User: The target is a Peptidase M24 domain-containing protein from bacteria.

Target sequence: MPTDRSVSVGEPILFDWGVRLNGYCSDISRTLFLGEPDPFFKTVYQVVKDAQFLAIEAIKPGVSTQAVDGVARDYITEKGFGDYFGHGLGHGVGLAVHEKPHLSPHRPMTLEVGMVTTVEPGIYIPKRGGVRLENMVVVKPEGAAALNHYPL

Starting minibinder: QTYRARYTEERDGNLLRQTLEFFDEDDNLVARASAEWRIEPGRVTLVDLTAEPAPDGIPLYPDLRN

The predicted pose of the binder on its target:
């Protein structure tokens, strides 16, 4: 059902394009701005984008799910936003959303070829807005491969 | 200044298009973003994701047309 919501120039507009059909799920998130982004949130956007890139680059067979989460989390923390990244970096996708593997600070497991996971760092500033970028990847022998090709 | 974002979905066979449109206070379209999915047995594939200003509209960032 269509709905209208109010947005302002320069504020982050976080949009979840997920599809749920017959128990199968596909998730992506994008953050957009109308007009010139507010300078603070332009910085936040770049931090999230870079954190995502670094985490995806770290995904390969034999790497710990905790280590991959740590790549993004440590980067976001180094940039001063660690308190605002309050969820795991990603999760598996299949017949149910939130399946293993979990890219998170907890319950590490080893990534293996064929595993599918989201990579979705986010920074959320209370009462001001948030940024999240989410892609789905599959673990290949050479590293992470995108399941969806689209610009950021 | 305040804009309105309107979300719609259209399904045509195995294609699903999700569209987010932005309007100024005079109901002029200023920007549009859309995602297009192909829905097949056991598979949902993103086939297109775009965001661009309307003619005479305002820019979106980042620019997803490239």
């Amino acid at each position: 059902m269509p709905t209208d919501r109010s947005v302002s120039v320069g504020e982050p507009i976080l949009f979840d394009w997920g599809v749920r059909l017959n128990g199968y799920c596909s998730d992506i998130s994008r953050t957009l701005f109308l007009g010139e982004p507010d300078p603070f949130f332009k910085t936040v956007y770049q931090v999230v984008k870079d954190a995502q890139f670094l985490a995806i680059e770290a995904i390969k067979p034999g790497v710990s799910t905790q280590a991959v989460d740590g790549v993004a989390r440590d980067y976001i923390t180094e940039k001063g936003f660690g308190d605002y990244f309050g969820h795991g970096l990603g999760h598996g996708v299949g017949l149910a959303v939130h399946e293993k593997p979990h890219l998170s600070p907890h319950r590490p497991m080893t990534l293996e070829v064929g595993m599918v996971t989201t990579v979705e760092p986010g920074i959320y500033i209370p009462k001001r807005g948030g940024v999240r970028l989410e892609n789905m990847v599959v673990v290949k022998p050479e590293g992470a491969a995108a399941l969806n090709h689209y610009p950021l | 200044q305040t804009y309105r974002a309107r979300y719609t979905e259209e399904r045509d066979g195995n294609l699903l298009r999700q569209t987010l449109e932005f309007f100024d206070e005079d109901d002029n379209l200023v920007a549009r973003a859309s995602a297009e999915w192909r829905i097949e047995p056991g598979r949902v594939t993103l086939v297109d994701l775009t965001a661009e200003p309307a003619p005479d509209g305002i820019p979106l960032y980042p620019d997803l047309r490239n």

Model: All structures and binding changes here are a model's predictions, not measurements.

User: The first trial is p.Leu49Trp/p.Ile58Leu/p.Leu60Gln. Binder Leu49 touches target Trp17, Arg30 and Tyr150; the other two touch target Leu34. Is complex formation favoured or disfavoured?

Model: Strongly disfavoured, in the prediction. No reliable bound arrangement emerges, so contacts cannot explain the drop.

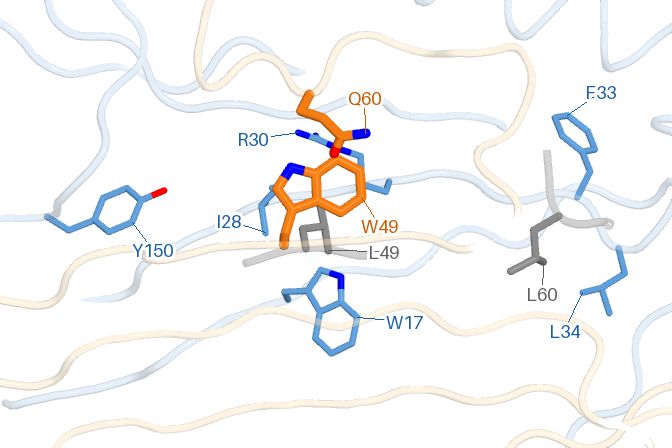
Swaps p.Leu49Trp/p.Leu60Gln, old side chains gray and new orange, with target Trp17, Leu34 and Tyr150 in blue. The close-ups each come from a single predicted structure, whose polar contacts are dashed; some don't hold up in repeat predictions, and the text doesn't count them.

User: True or false: with p.Leu49Val alone, predicted binding falls below the parent sequence's.

Model: False; predicted binding improves, making this the parent sequence. Binder Val49 touches target Tyr150 and Pro151, and binder Gln18 gains a hydrogen bond to target Trp17's backbone. A smaller side chain may let its neighbours settle better.

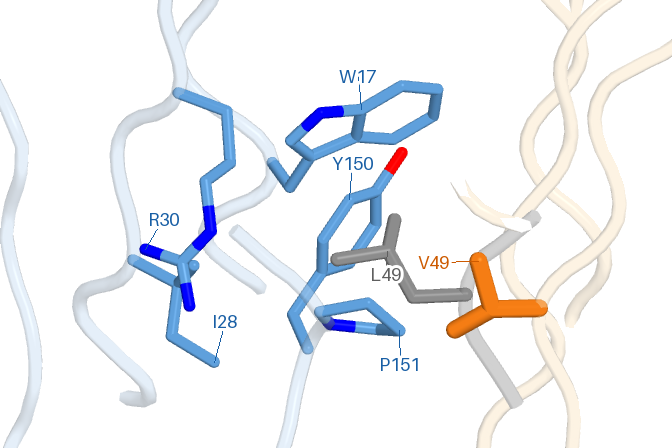
Swap p.Leu49Val with target Trp17, Tyr150 and Pro151.

User: Binder Ala35 touches target Trp17; binder Tyr61 meets target Phe33, Pro37 and Lys42. Is p.Ala35Thr/p.Tyr61Ala harmful or helpful?

Model: Harmful, the model suggests. Binder Thr35 retains its partner. Binder Ala61 keeps a backbone hydrogen bond to target Phe33 but rests only against Pro37. The missing ring may matter, though neither swap is isolated.

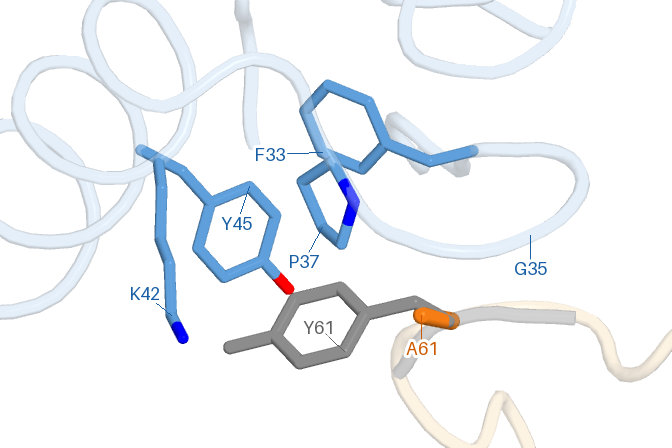
Swap p.Tyr61Ala with target Phe33, Pro37 and Lys42.

User: Binder Arg4 grazes target Arg5. Does p.Arg4Trp favour or disfavour complex formation?

Model: It is predicted to disfavour it. The tryptophan lies against target Arg5 and Ser6, but binder Trp37 and Val44 lose contacts, perhaps because its bulk shifts the sheet.

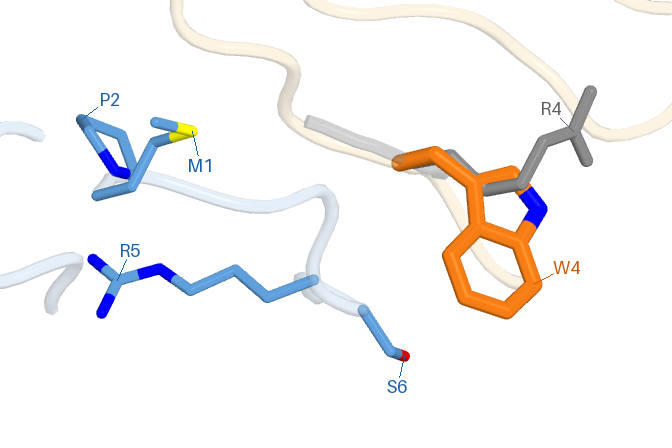
Swap p.Arg4Trp with target Arg5 and Ser6.

User: Binder Ile39 touches target Val19 and Leu21. True or false: p.Ile39Asp weakens predicted binding.

Model: True, it is expected to bind less well. The aspartate meets target Leu21 and Asn22 but leaves Val19. A charge probably suits this greasy patch poorly.

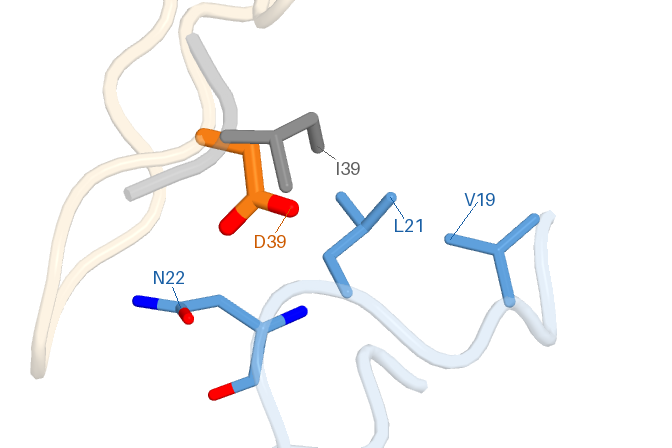
Swap p.Ile39Asp with target Val19, Leu21 and Asn22.

User: Binder Ala35 touches target Trp17, and binder Pro62 target Tyr45 and Leu152. Is p.Ala35Pro/p.Pro62Asn harmful or helpful?

Model: Very harmful, by prediction. Binder Pro35 keeps its partner, while Asn62 moves to target Leu32. Proline lacks a backbone NH and may distort the binder's third strand, though either swap could be responsible.

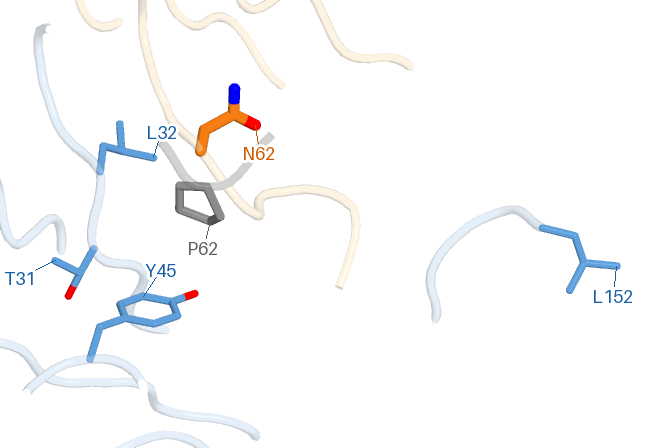
Swap p.Pro62Asn with target Leu32, Tyr45 and Leu152.

User: Binder Ile39 and Val44 share target Val19, while binder Pro62 meets target Tyr45 and Leu152. Is complex formation favoured or disfavoured by p.Ile39Leu/p.Val44Ile/p.Pro62Met?

Model: Favoured, as modelled; all three enter the parent sequence. Binder Leu39 reaches target Tyr24. Binder Ile44 touches target Val19, Tyr24 and Tyr150, pairing backbones with the last. Binder Met62 lies against target Trp17, Arg30 and Leu32. These hydrophobic side chains may fit the surface better, but the credit is shared.

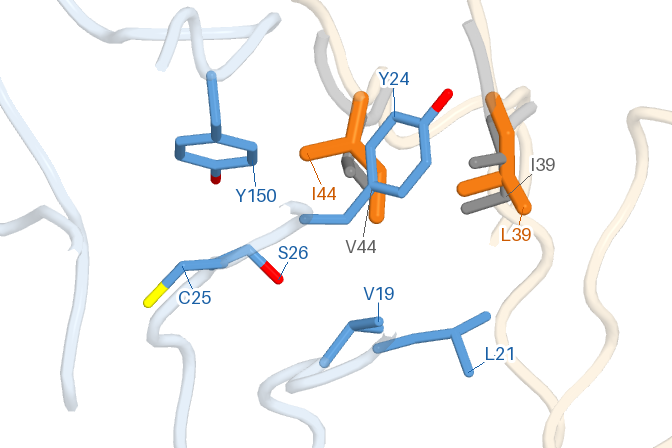
Swaps p.Ile39Leu/p.Val44Ile with target Val19, Tyr24 and Tyr150.

User: Binder Leu20 touches target Phe15 and Trp17, binder Pro41 brushes target Tyr24, and binder Met62 sits as described. True or false: p.Leu20Ala/p.Pro41Asn/p.Met62Phe weakens predicted binding.

Model: True, predicted binding is much weaker. Binder Ala20 and Phe62 both lose target Trp17, and the asparagine has no lasting contact. Poorer cover for that tryptophan may contribute.

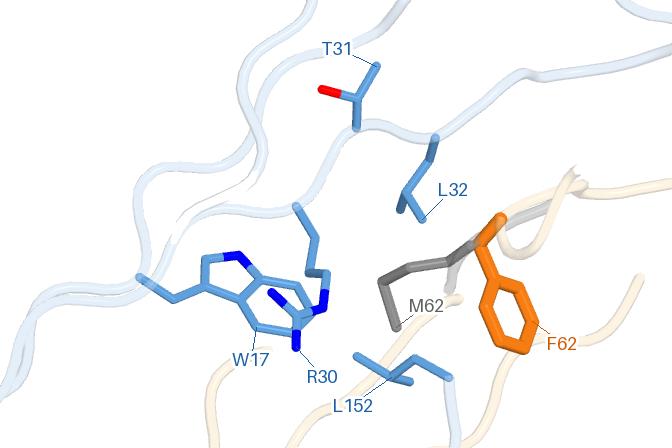
Swap p.Met62Phe with target Trp17, Arg30 and Leu32.

User: Binder Glu21, on the second strand, has no stable target partner. Is p.Glu21Arg harmful or helpful?

Model: Neither, the model suggests. Arginine finds no partner either, which probably explains why reversing the charge is tolerated. The parent sequence stays.

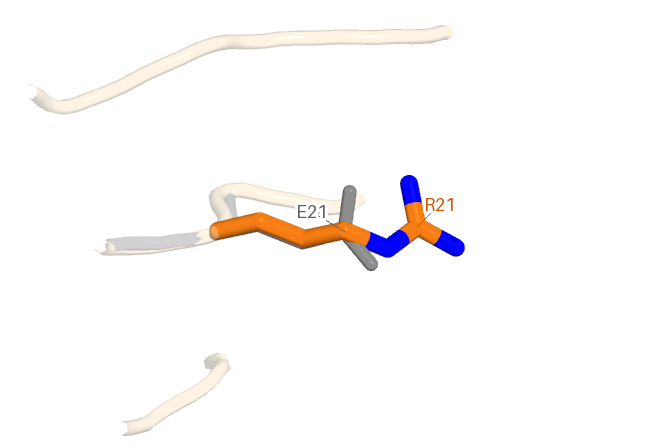
Swap p.Glu21Arg, with no target residue near enough to draw.

User: Binder Tyr3 pairs backbones with target Val7 and touches Val9 and Leu34. Does p.Tyr3Val favour or disfavour complex formation?

Model: Formation is predicted to be strongly disfavoured. The new valine keeps the backbone bond and target Leu34 but loses Val9, suggesting it is too short to bridge both.

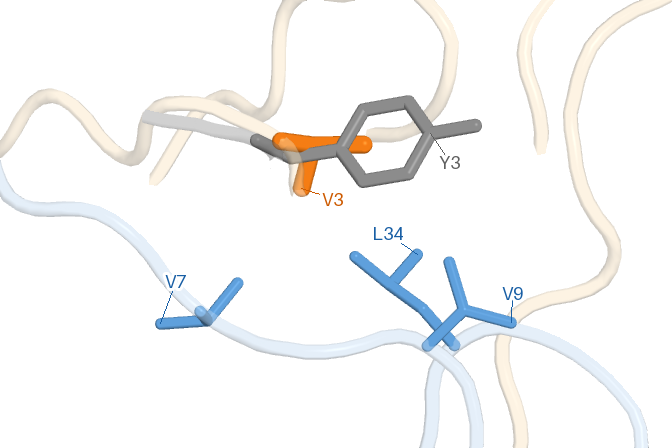
Swap p.Tyr3Val with target Val7, Val9 and Leu34.

User: Binder Tyr7 touches target Phe15; binder Phe23 has no regular partner. True or false: p.Tyr7Phe/p.Phe23Arg lowers predicted binding.

Model: False; it is expected to bind about as well, and the parent sequence stays. Binder Phe7 touches target Phe15 and Trp17 and pairs backbones with Thr3, while the arginine stays clear. Keeping the ring may suffice.

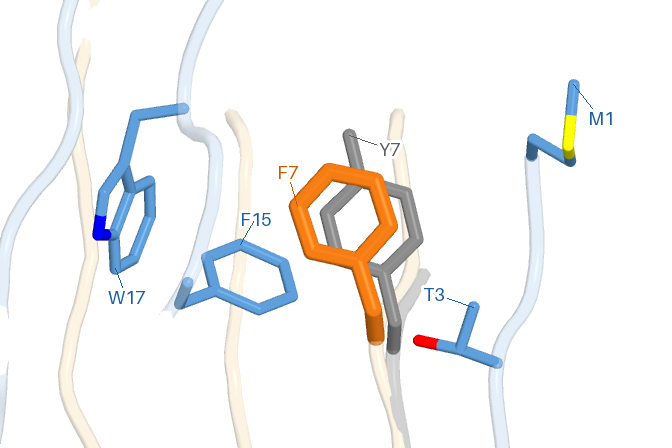
Swap p.Tyr7Phe with target Thr3, Phe15 and Trp17.

User: Binder Glu40's backbone hydrogen-bonds to target Tyr24; binder Tyr61 touches target Phe33, Gly35 and Pro37. Is p.Glu40Arg/p.Tyr61Lys harmful or helpful?

Model: Very harmful, as computed. Binder Arg40 loses that bond, and Lys61 trades ring packing for a salt bridge with target Glu36. An exposed charge pair may be poor compensation.

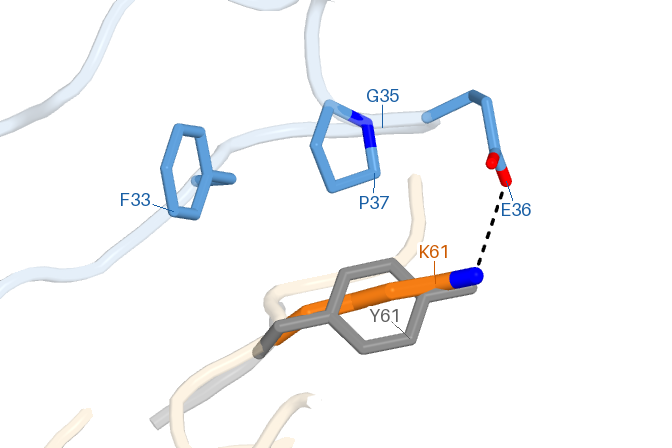
Swap p.Tyr61Lys with target Phe33, Glu36 and Pro37.

User: Binder Gln18 and Asn66 hydrogen-bond to target Trp17 and Asn135 respectively; binder Tyr61 sits as before. Is complex formation favoured or disfavoured by p.Gln18Glu/p.Tyr61Arg/p.Asn66Gln?

Model: Strongly disfavoured, in the model. Binder Glu18's bond shifts to target Gly18, and binder Gln66 only skims target Gln46. Binder Arg61 forms a salt bridge with target Glu36 but stops packing against Phe33. Ring loss is again a possible cause.

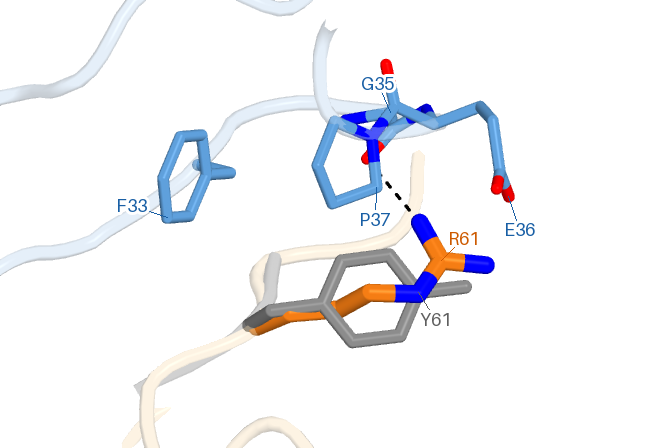
Swap p.Tyr61Arg with target Phe33, Gly35 and Glu36.

User: Binder Tyr3 touches target Val9 and Leu34, binder Ala33 target Trp17, and binder Leu39 target Tyr24. True or false: p.Tyr3Gly/p.Ala33Val/p.Leu39Ile weakens predicted binding.

Model: True, predicted binding falls sharply, with no dependable placement to read contacts from. The earlier valine result makes losing binder Tyr3 a plausible contributor.

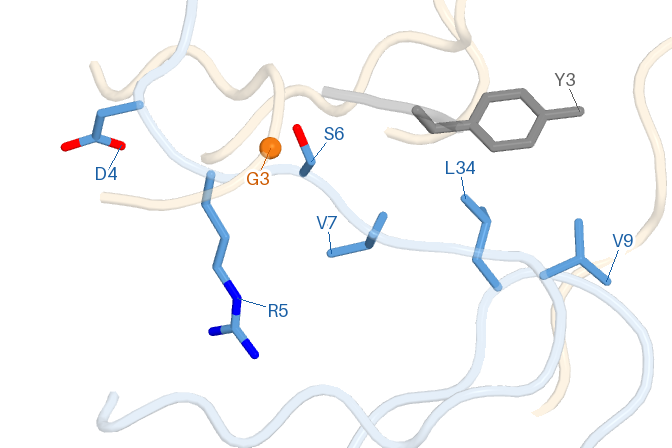
Swap p.Tyr3Gly, overlaid on the parent sequence's pose, with target Val7, Val9 and Leu34.

User: Neither binder Phe23 nor Val49 now contacts the target consistently. Is p.Phe23Arg/p.Val49Leu harmful or helpful?

Model: Helpful, by prediction; both join the parent sequence. Binder Arg23 stays clear, while Leu49 lightly brushes target Trp17, Ile28 and Arg30. Such faint contacts explain little. Valine won here earlier, so the preferred size may depend on the surrounding interface, though neither swap is isolated.

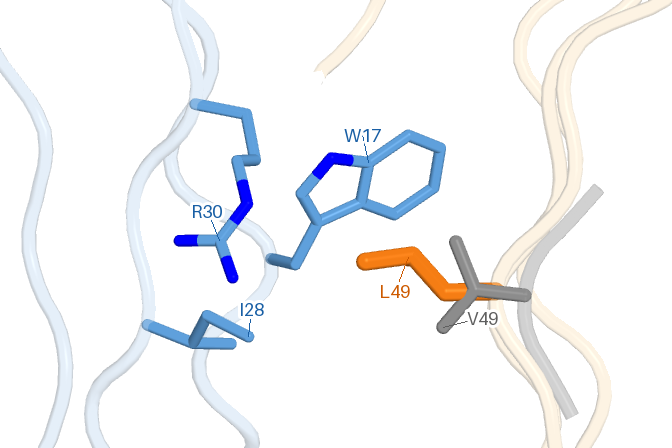
Swap p.Val49Leu with target Trp17, Ile28 and Arg30.

User: Binder Tyr7 now touches target Met1 and Phe15 and pairs backbones with Thr3; binder Thr50 has no firm contact. Does p.Tyr7Phe/p.Thr50Ser favour or disfavour complex formation?

Model: Neither; predicted formation is about the same, so neither is kept. Binder Phe7 retains only target Phe15, perhaps the contact that matters, and the serine remains unengaged.

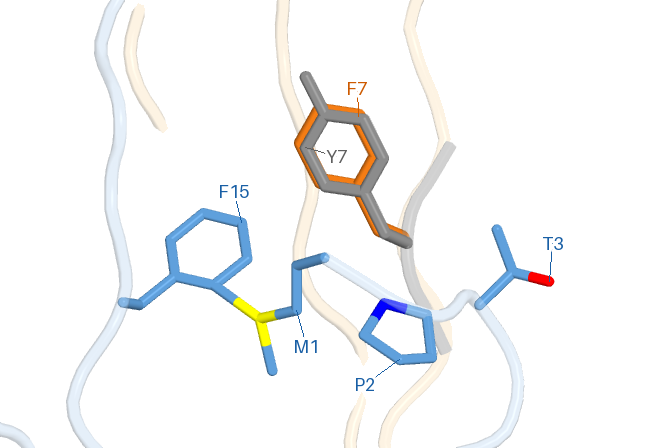
Swap p.Tyr7Phe with target Met1, Thr3 and Phe15.

User: Binder Leu20 touches target Phe15; binder Val30 grazes target Leu34. True or false: p.Leu20Arg/p.Val30Ile reduces predicted binding.

Model: True, it is expected to bind far less well. Binder Arg20 keeps target Phe15 and hydrogen-bonds to Asp16's backbone, while the isoleucine has no lasting contact. Burying a charge in this hydrophobic patch may be costly.

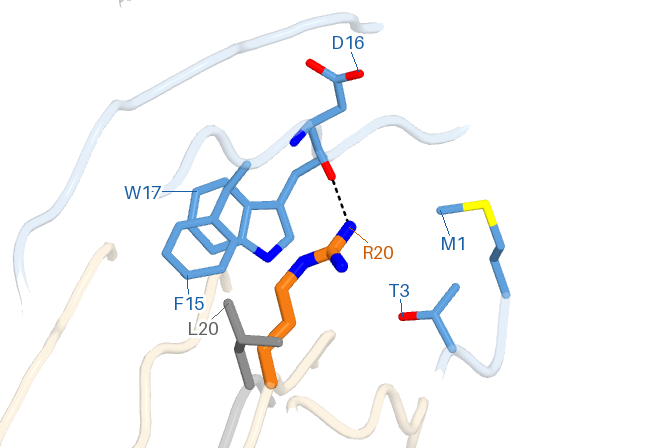
Swap p.Leu20Arg with target Phe15, Asp16 and Trp17.

User: Binder Tyr7 still meets target Met1, Thr3 and Phe15. Is p.Tyr7Phe alone harmful or helpful?

Model: Neither, as modelled, so the parent sequence stays. Phenylalanine loses target Met1 but keeps Thr3 and Phe15, suggesting the hydroxyl is dispensable.

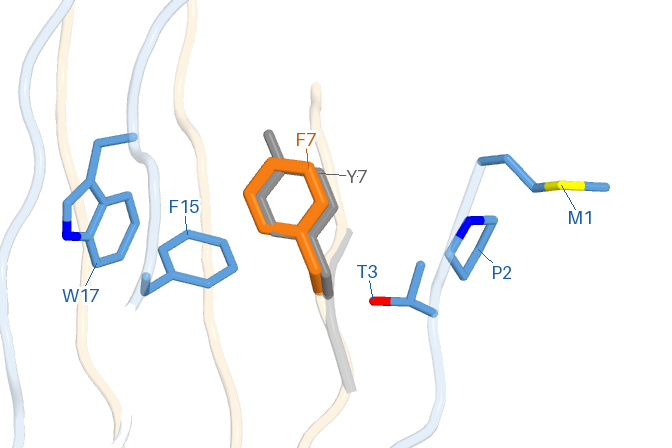
Swap p.Tyr7Phe with target Met1, Thr3 and Phe15.

User: Which design is best overall?

Model: The one carrying p.Phe23Arg/p.Ile39Leu/p.Val44Ile/p.Pro62Met, with a confidently modelled interface and far better predicted binding than the start: QTYRARYTEERDGNLLRQTLEFRDEDDNLVARASAEWRLEPGRITLVDLTAEPAPDGIPLYMDLRN

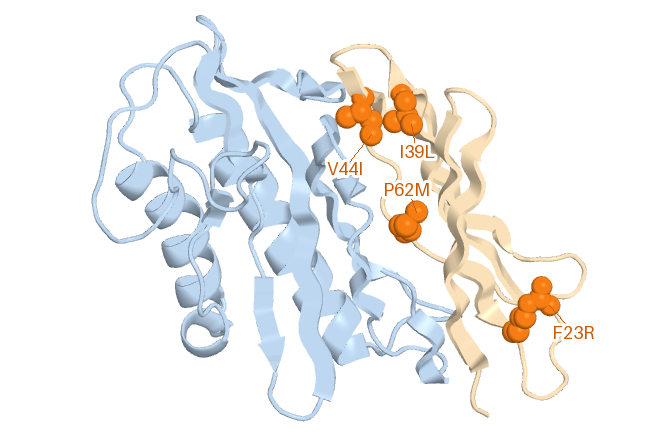
The final complex, target pale blue and binder pale orange, with side chains that differ from the start as orange spheres.

User: What does this target want from a binder?

Model: The predictions favour backbone pairing supported by hydrophobic packing. The binder's first strand pairs with target Thr3, Arg5 and Val7, its fourth with target Asn148 and Tyr150, and its tail with target Phe33 and Gly35.

On the binder, they favour tyrosine at 3, either tyrosine or phenylalanine at 7, and Leu39, Ile44 and Met62 as a group. Combined swaps also suggest keeping Leu20, Ala35 and Tyr61's ring. Binder Phe22 and Trp37 pack broadly but are untested. Position 49 takes valine or leucine depending on context, while 21 and 23 tolerate arginine.

They disfavour shrinking binder Tyr3, tryptophan at 4 and aspartate at 39. With less certainty, they also argue against proline at 35, tryptophan at 49, and charged side chains at 20 or 61, even when these add a hydrogen bond or salt bridge.